Designing a minibinder for a DsrE/DsrF-like protein

A proline on a target loop sits at the heart of this site, its ring offering a nonpolar surface near charged neighbours. The target is a DsrE/DsrF-like family protein from Limnohabitans sp., and the binder is a helical, 92-residue minibinder. All structures and binding effects here are computed, not measured.

Target sequence: MSRTIFALLLALAFSGSGRAQDKAPLFINLASEGHRATMALTFGTRQLEQGHPVTFFINSEAARLVSRAYAKQYGKQQEMIENLLDKGAVILVAPMFMQENGVSPKDLMPGVTLSAPQTGSTYLYKPQTLTLSW

Starting binder: SSEEERARIARRIARRALYRYLDSRKGDEYARALEEAERRGLTPEEIEEIAERIVAPILEDVRKDLRDEGLLELVRAYLLRMISALLEYPSQ

Folding the sequences together gives this model.
């Protein structure tokens, strides 16, 4: 193996190691509202506690999770969402899914972000982003 | 770190204070502003004015229980960000 090829391979490994010092972001697509939502929130909380940036993209029926009007139904999940927001997680919901599920912007949990088209892409395409769906 | 912990505390204080505001009769101004933003859109200047008007009484309530001026500035910034972001969206 030539020294030029070895140096190039080492530089690539060092570049990857330098980027690995930044914790890989996690982008969670959350469409479920029941037990799966609880598991997704639990998993995302643990990753955030380990120093990974965490973004939740709330869609479909899960849009109700982020409405204060549904606090009785989703009290446990909303407590987890509040904790995630406190810890700096990004939680996005698109207005289309809010409309389809009877979620009004005035009832949105404080700190949850309305997702413009470019807002979701900004988080999804951060370097080294890993994705999970629930 | 203590910087991350202070930010966490500020976010929690800001969100809880906004919850209390929204549950009060004062929350009607916030709801009306959102309806107007959805109906016609708001200019950046209108958004700033409305957000500051909503935040002022919220921050005065927080100030009753919080003496740390640096933390108060973080709480104020987070409140403005949360409210402005919601008022801006319908115009995009």
């Amino acid at each position: 193996m030539s020294r030029t090829i070895f140096a190039l391979l080492l530089a690539l490994a060092f570049s990857g190691s330098g980027r690995a010092q930044d914790k890989a972001p996690l982008f969670i697509n959350l469409a479920s509202e029941g037990h799966r939502a609880t598991m997704a929130l639990t998993f995302g909380t643990r990753q955030l506690e380990q120093g990974h940036p965490v973004t939740f993209f709330i869609n479909s029926e899960a849009a109700r999770l982020v409405s204060r009007a549904y606090a009785k139904q989703y009290g446990k999940q909303q407590e987890m969402i509040e904790n995630l927001l406190d810890k700096g997680a990004v939680i996005l919901v698109a207005p289309m899914f809010m409309q389809e599920n009877g979620v009004s912007p005035k009832d949105l949990m404080p700190g949850v972000t309305l997702s413009a088209p470019q807002t979701g892409s900004t988080y999804l395409y951060k370097p080294q982003t890993l994705t999970l769906s629930w | 770190s203590s910087e991350e912990e202070r930010a966490r505390i500020a976010r929690r204080i800001a969100r809880r204070a906004l919850y209390r505001y929204l549950d009060s009769r004062k929350g009607d101004e916030y709801a009306r502003a959102l309806e107007e933003a959805e109906r016609r859109g708001l200019t950046p200047e209108e958004i700033e004015e409305i957000a500051e008007r909503i935040v002022a009484p919220i921050l005065e309530d927080v100030r009753k229980d919080l003496r740390d001026e640096g933390l108060l500035e973080l709480v104020r910034a987070y409140l403005l960000r949360m409210i402005s972001a919601l008022l801006e969206y319908p115009s995009q």

Each variant is compared with the baseline, the best design so far, and its mutations are carried forward only where stated. Residues belong to the binder unless marked as the target's.

1. Q: Is arginine in place of Asp23 a good or bad idea for binding? A: Bad; predicted binding drops. Asp23, on helix 1, forms a salt bridge with target Arg68. Arginine finds no stable partner and the binder shifts, probably because that charge pairing is gone.

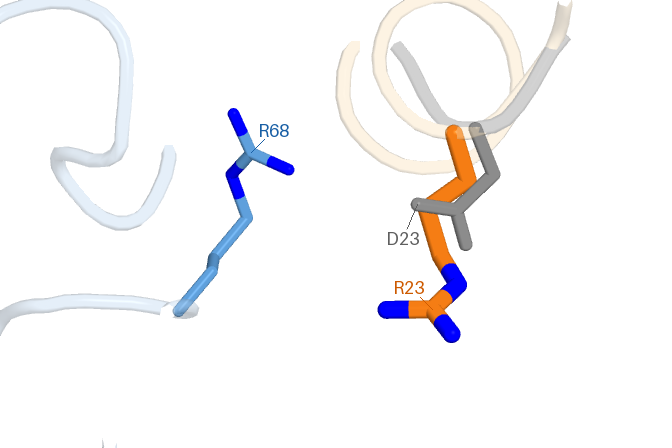
Arginine in place of Asp23 near target Arg68, with the old side chain gray, the new one orange and the target blue. Throughout, dashed lines are the polar contacts of just the one model drawn; the text counts only contacts that most of the models share.

2. Q: Might tryptophan in place of Arg8, with asparagine in place of Arg11, bind more poorly? A: Yes, poorer binding is expected. These helix 1 positions keep their contacts with target Lys87 and the target Leu85 backbone, respectively, but both lose target Asp86. Removing positive charge near that acid may be the cost, although Arg12 gains a salt bridge to it.

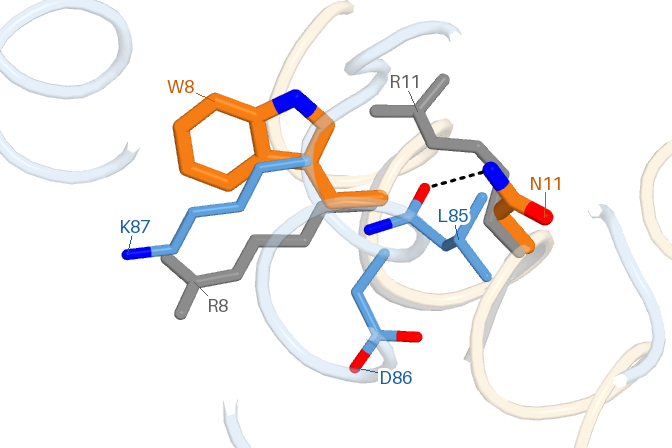
Tryptophan in place of Arg8 and asparagine in place of Arg11, with target Leu85, Asp86 and Lys87.

3. Q: Which way does binding move with lysine in place of Arg11 and glutamine in place of Arg12? A: Sharply downward, by prediction. Arg11 hydrogen-bonds to the backbone of target Leu85 and Asp86, whereas lysine makes no lasting contact. Gln12 adds a hydrogen bond to target Asp86, apparently too little compensation, though either mutation could be responsible.

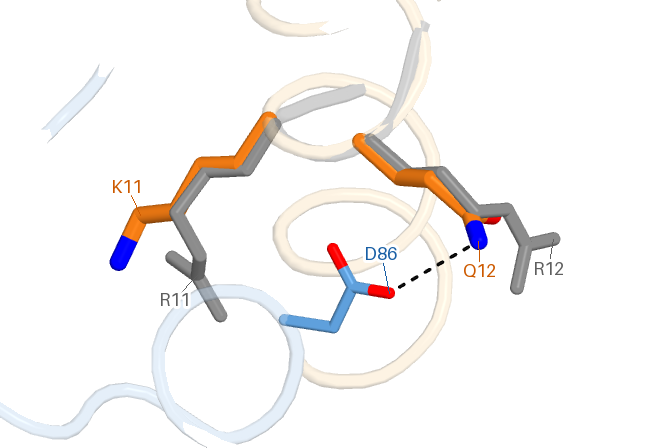
Lysine in place of Arg11 and glutamine in place of Arg12, with target Asp86.

4. Q: What does valine in place of Tyr30 do to the interaction? A: Nothing notable; the predicted interaction holds. Tyr30, on helix 2, only grazes target Lys106, so losing that touch presumably costs little.

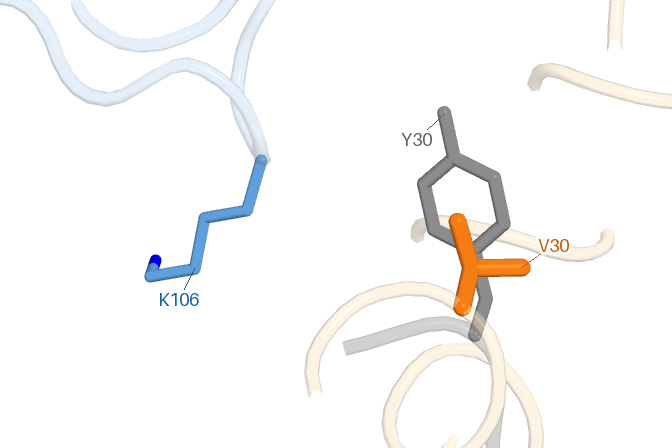
Valine in place of Tyr30, with target Lys106.

5. Q: Is aspartate in place of Leu34 a good or bad idea? A: Bad; predicted binding drops steeply. Leu34, on helix 2, rests against target Pro105 and Lys106, and the variant has no reliably modelled position on the target. Despite the nearby lysine, this spot seems to need nonpolar packing more than a negative charge.

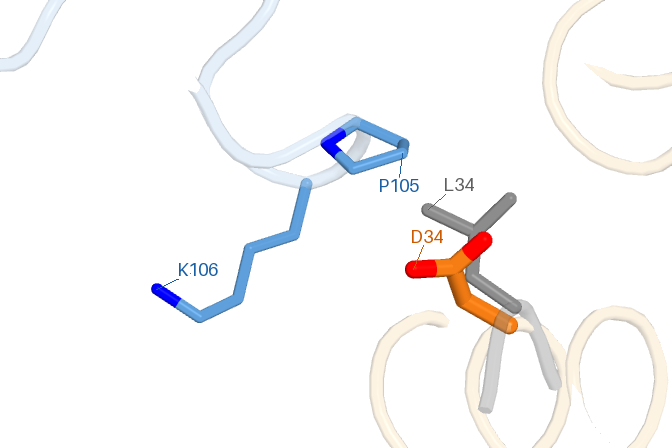
Aspartate in place of Leu34, with target Pro105 and Lys106.

6. Q: Might proline in place of Tyr78, with arginine in place of Tyr89, bind more poorly? A: Yes, far poorer binding is expected. Tyr89 lies against target Pro95, Leu114, Ser115 and Ala116, and arginine holds none of them. Position 78 makes no steady target contact, but proline could distort helix 4, which carries both mutations.

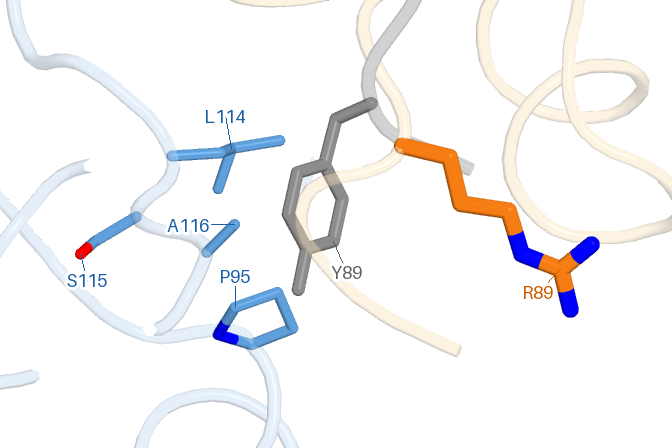
Arginine in place of Tyr89, with target Pro95, Leu114, Ser115 and Ala116.

7. Q: Which way does binding move with glutamate in place of Leu22? A: Steeply downward in the prediction. Leu22, on helix 1, packs against target Arg68; glutamate forms a salt bridge with it instead, and the binder shifts. That attractive pairing doesn't explain the loss, though partly burying a charge might.

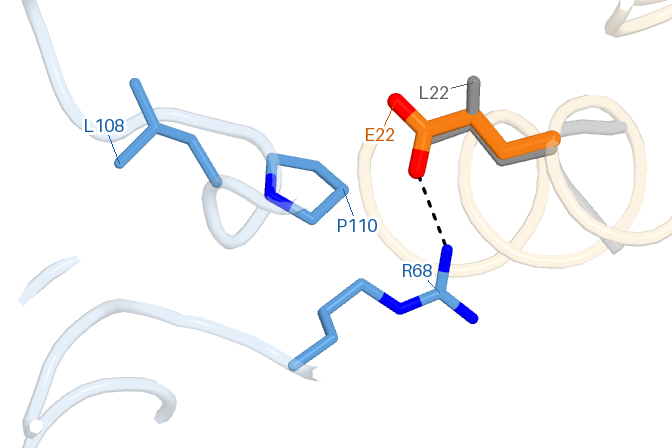
Glutamate in place of Leu22, with target Arg68, Leu108 and Pro110.

8. Q: What do tyrosine in place of Arg15 and glutamate in place of Tyr19 do to the interaction? A: They are predicted to loosen it greatly, leaving no dependable bound arrangement. Both original helix 1 residues touch target Pro110 and hydrogen-bond to target Glu82, and Arg15 also forms a salt bridge with target Asp86. Removing a positive charge and adding a negative one plausibly suits these acids badly.

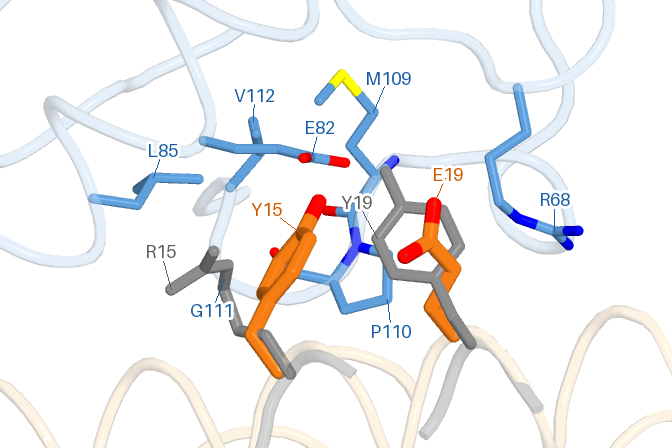
Tyrosine in place of Arg15 and glutamate in place of Tyr19, with target Arg68, Glu82, Leu85 and Pro110.

9. Q: Is aspartate in place of Tyr19, with isoleucine in place of Tyr78, a good or bad idea? A: Bad; predicted binding falls heavily, and the binder cannot be placed with confidence. Aspartate puts an acid where a ring met target Arg68, Glu82 and Pro110, and it may be repelled by that glutamate. Ile78 could also matter by altering the binder's own packing.

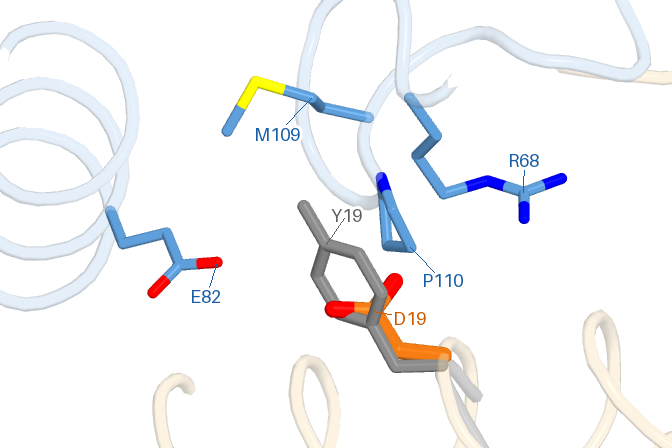
Aspartate in place of Tyr19, with target Arg68, Glu82 and Pro110.

10. Q: Might glutamate in place of Gln92 bind more poorly? A: No; predicted binding is similar. The binder's last residue trades packing against target Ala116 for a light brush with target Pro95 and Met96. This tail position probably contributes little.

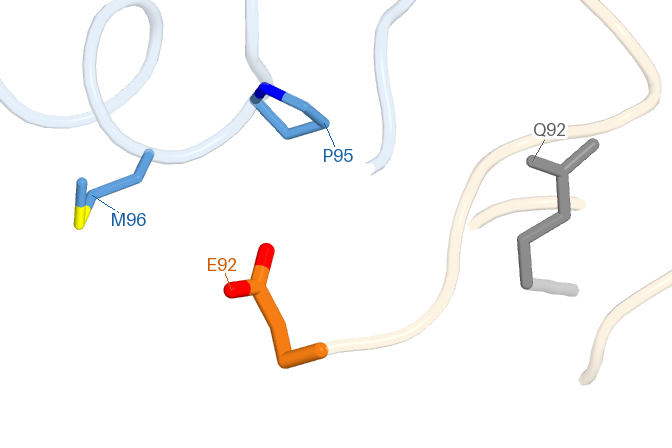
Glutamate in place of Gln92, with target Pro95 and Met96.

11. Q: Which way does binding move with isoleucine in place of Asp23? A: Far downward, as modelled. Isoleucine touches target Arg68 but cannot form a salt bridge, and Tyr19 loses its hydrogen bond to target Glu82 as the binder shifts. Together with the arginine variant, this suggests that the acid matters here.

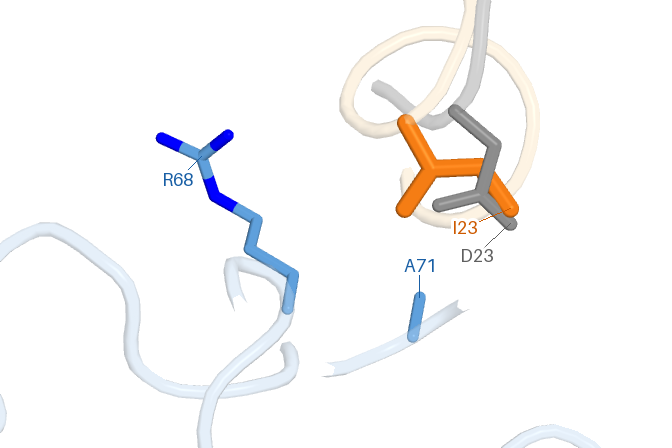
Isoleucine in place of Asp23, with target Arg68 and Ala71.

12. Q: What do alanine in place of Leu22 and leucine in place of Pro90 do to the interaction? A: They tighten the predicted interaction, and this variant becomes the baseline. Ala22 only skims target Arg68, while Leu90, on helix 4, reaches target Pro105 where proline had no steady contact. The binder shifts, and Tyr19 loses its hydrogen bond to target Glu82. Added nonpolar packing may help, but neither mutation is tested alone.

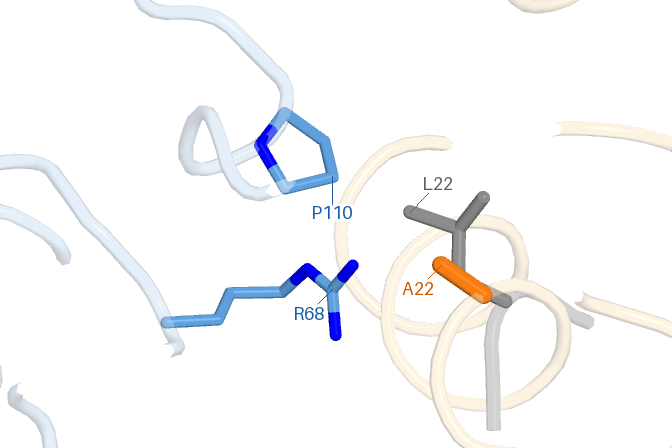
Alanine in place of Leu22, with target Arg68 and Pro110.

13. Q: Is valine in place of Tyr89 a good or bad idea? A: Good; predicted affinity rises, and valine joins the baseline. It gives up the tyrosine's contacts with target Pro95 and Ala116 but keeps target Leu114. Meanwhile Leu90 gains target Leu114 and Leu34 gains target Pro105, so a smaller nonpolar side chain may let its neighbours settle closer.

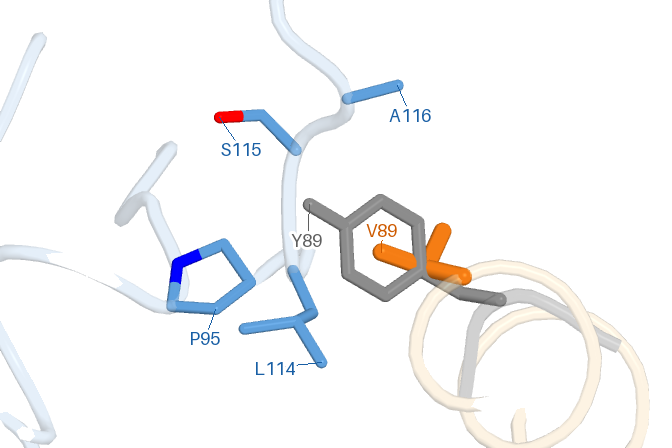
Valine in place of Tyr89, with target Pro95, Leu114, Ser115 and Ala116.

14. Q: Might leucine in place of Glu38, with glutamine in place of Leu90, bind more poorly? A: Yes, much poorer binding is expected, with no trustworthy docked position. Leucine cannot make the hydrogen bond from Glu38, on helix 2, to target Gln99. Glutamine puts a polar group where Leu90 meets target Pro105 and Leu114. Either mismatch could account for the loss.

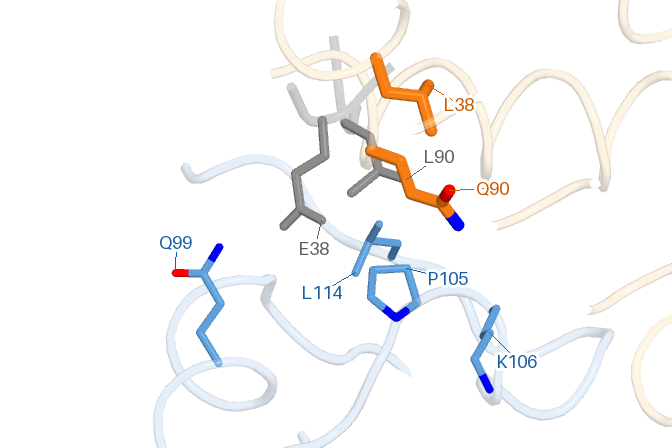
Leucine in place of Glu38 and glutamine in place of Leu90, with target Gln99, Pro105 and Leu114.

15. Q: Which way does binding move with valine in place of Arg12 and aspartate in place of Arg15? A: Strongly downward by prediction, and the binder's placement becomes uncertain. In the baseline, Arg12 leans on target Asp86, and Arg15 forms salt bridges with target Glu82 and Asp86. An aspartate would probably repel both acids, though valine's share is unknown.

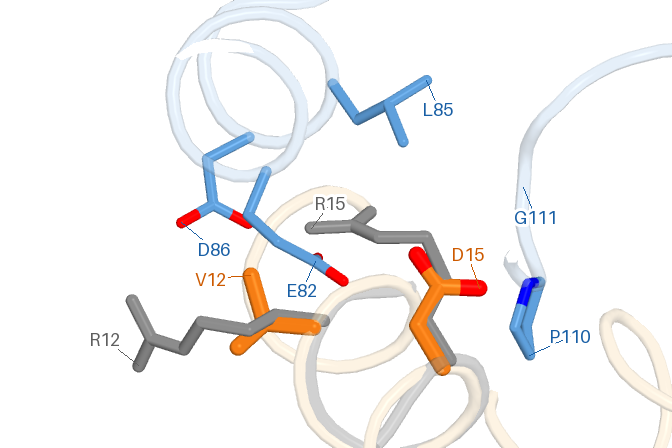
Valine in place of Arg12 and aspartate in place of Arg15, with target Glu82, Asp86 and Pro110.

16. Q: What does alanine in place of Tyr19 do to the interaction? A: Little; the predicted interaction holds. Alanine loses target Arg68 but still touches target Pro110. The ring seems dispensable in this baseline, so the earlier losses involving this position may reflect the added acid or the accompanying mutations.

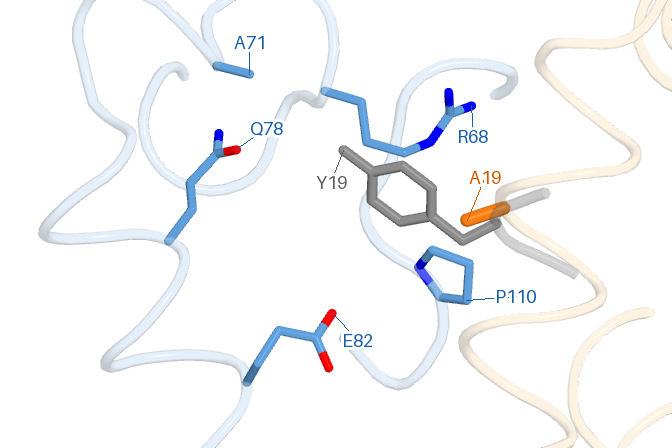
Alanine in place of Tyr19, with target Arg68, Glu82 and Pro110.

17. Q: Is leucine in place of Ile9, with valine in place of Ile47, a good or bad idea? A: Neither, really; predicted binding holds steady. These are conservative swaps on helices 1 and 3, with no steady target contact before or after.

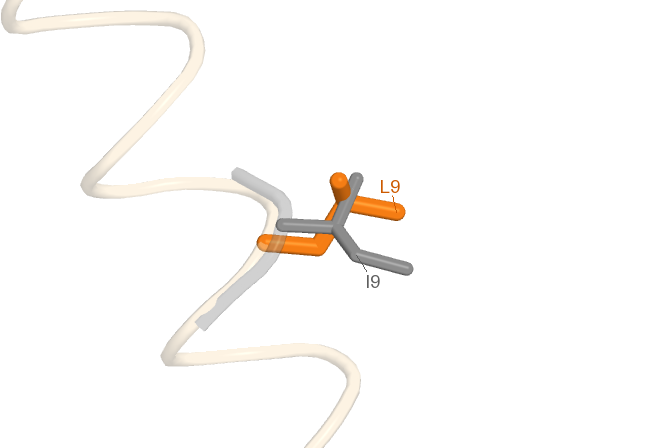
Leucine in place of Ile9, with no target residue close enough to show.

18. Q: Might arginine in place of Glu38, with lysine in place of Leu86, bind more poorly? A: Yes, far poorer binding is expected, and no convincing complex emerges. Arginine reverses the charge of the residue that hydrogen-bonds to target Gln99, while lysine brings a charge to where helix 4 meets target Leu114. Both are plausible causes.

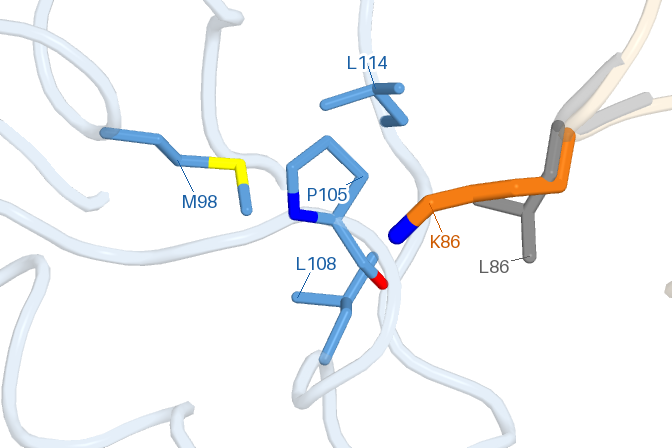
Lysine in place of Leu86, with target Met98, Pro105, Leu108 and Leu114.

The best design overall is variant 13, carrying Ala22, Val89 and Leu90. It is predicted to bind far better than the start, with a confidently modelled interface.

Final binder: SSEEERARIARRIARRALYRYADSRKGDEYARALEEAERRGLTPEEIEEIAERIVAPILEDVRKDLRDEGLLELVRAYLLRMISALLEVLSQ

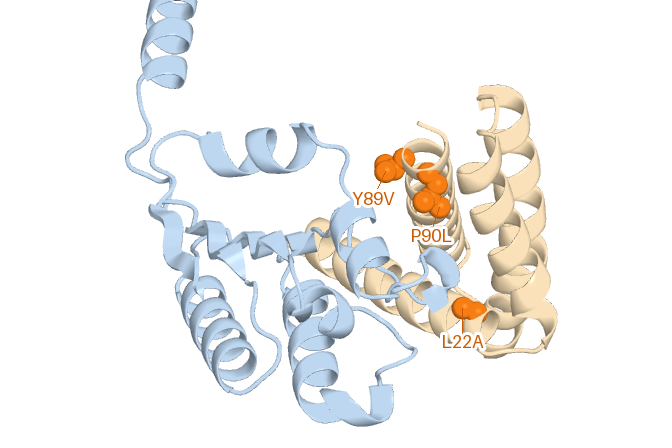
The final complex, with the target pale blue, the binder pale orange and side chains that differ from the start as orange spheres.

For this target, the predictions favor charge pairing along helix 1: arginine at 15 facing target Glu82 and Asp86, with Arg12 alongside, and aspartate at 23 facing target Arg68. They also favor nonpolar packing, with leucine at 34, 86 and 90 and a compact valine at 89 covering target Pro105 and Leu114. Leu18 and Met82 rest on target Pro110 but are never varied, and Glu38 supplies a hydrogen bond to target Gln99.

The predictions argue against replacing Asp23 or putting an acid at 22 or 34. From paired mutations only, they also discourage acids at 15 and 19, replacing Arg11 or Glu38, and polar or charged side chains at 86, 89 and 90.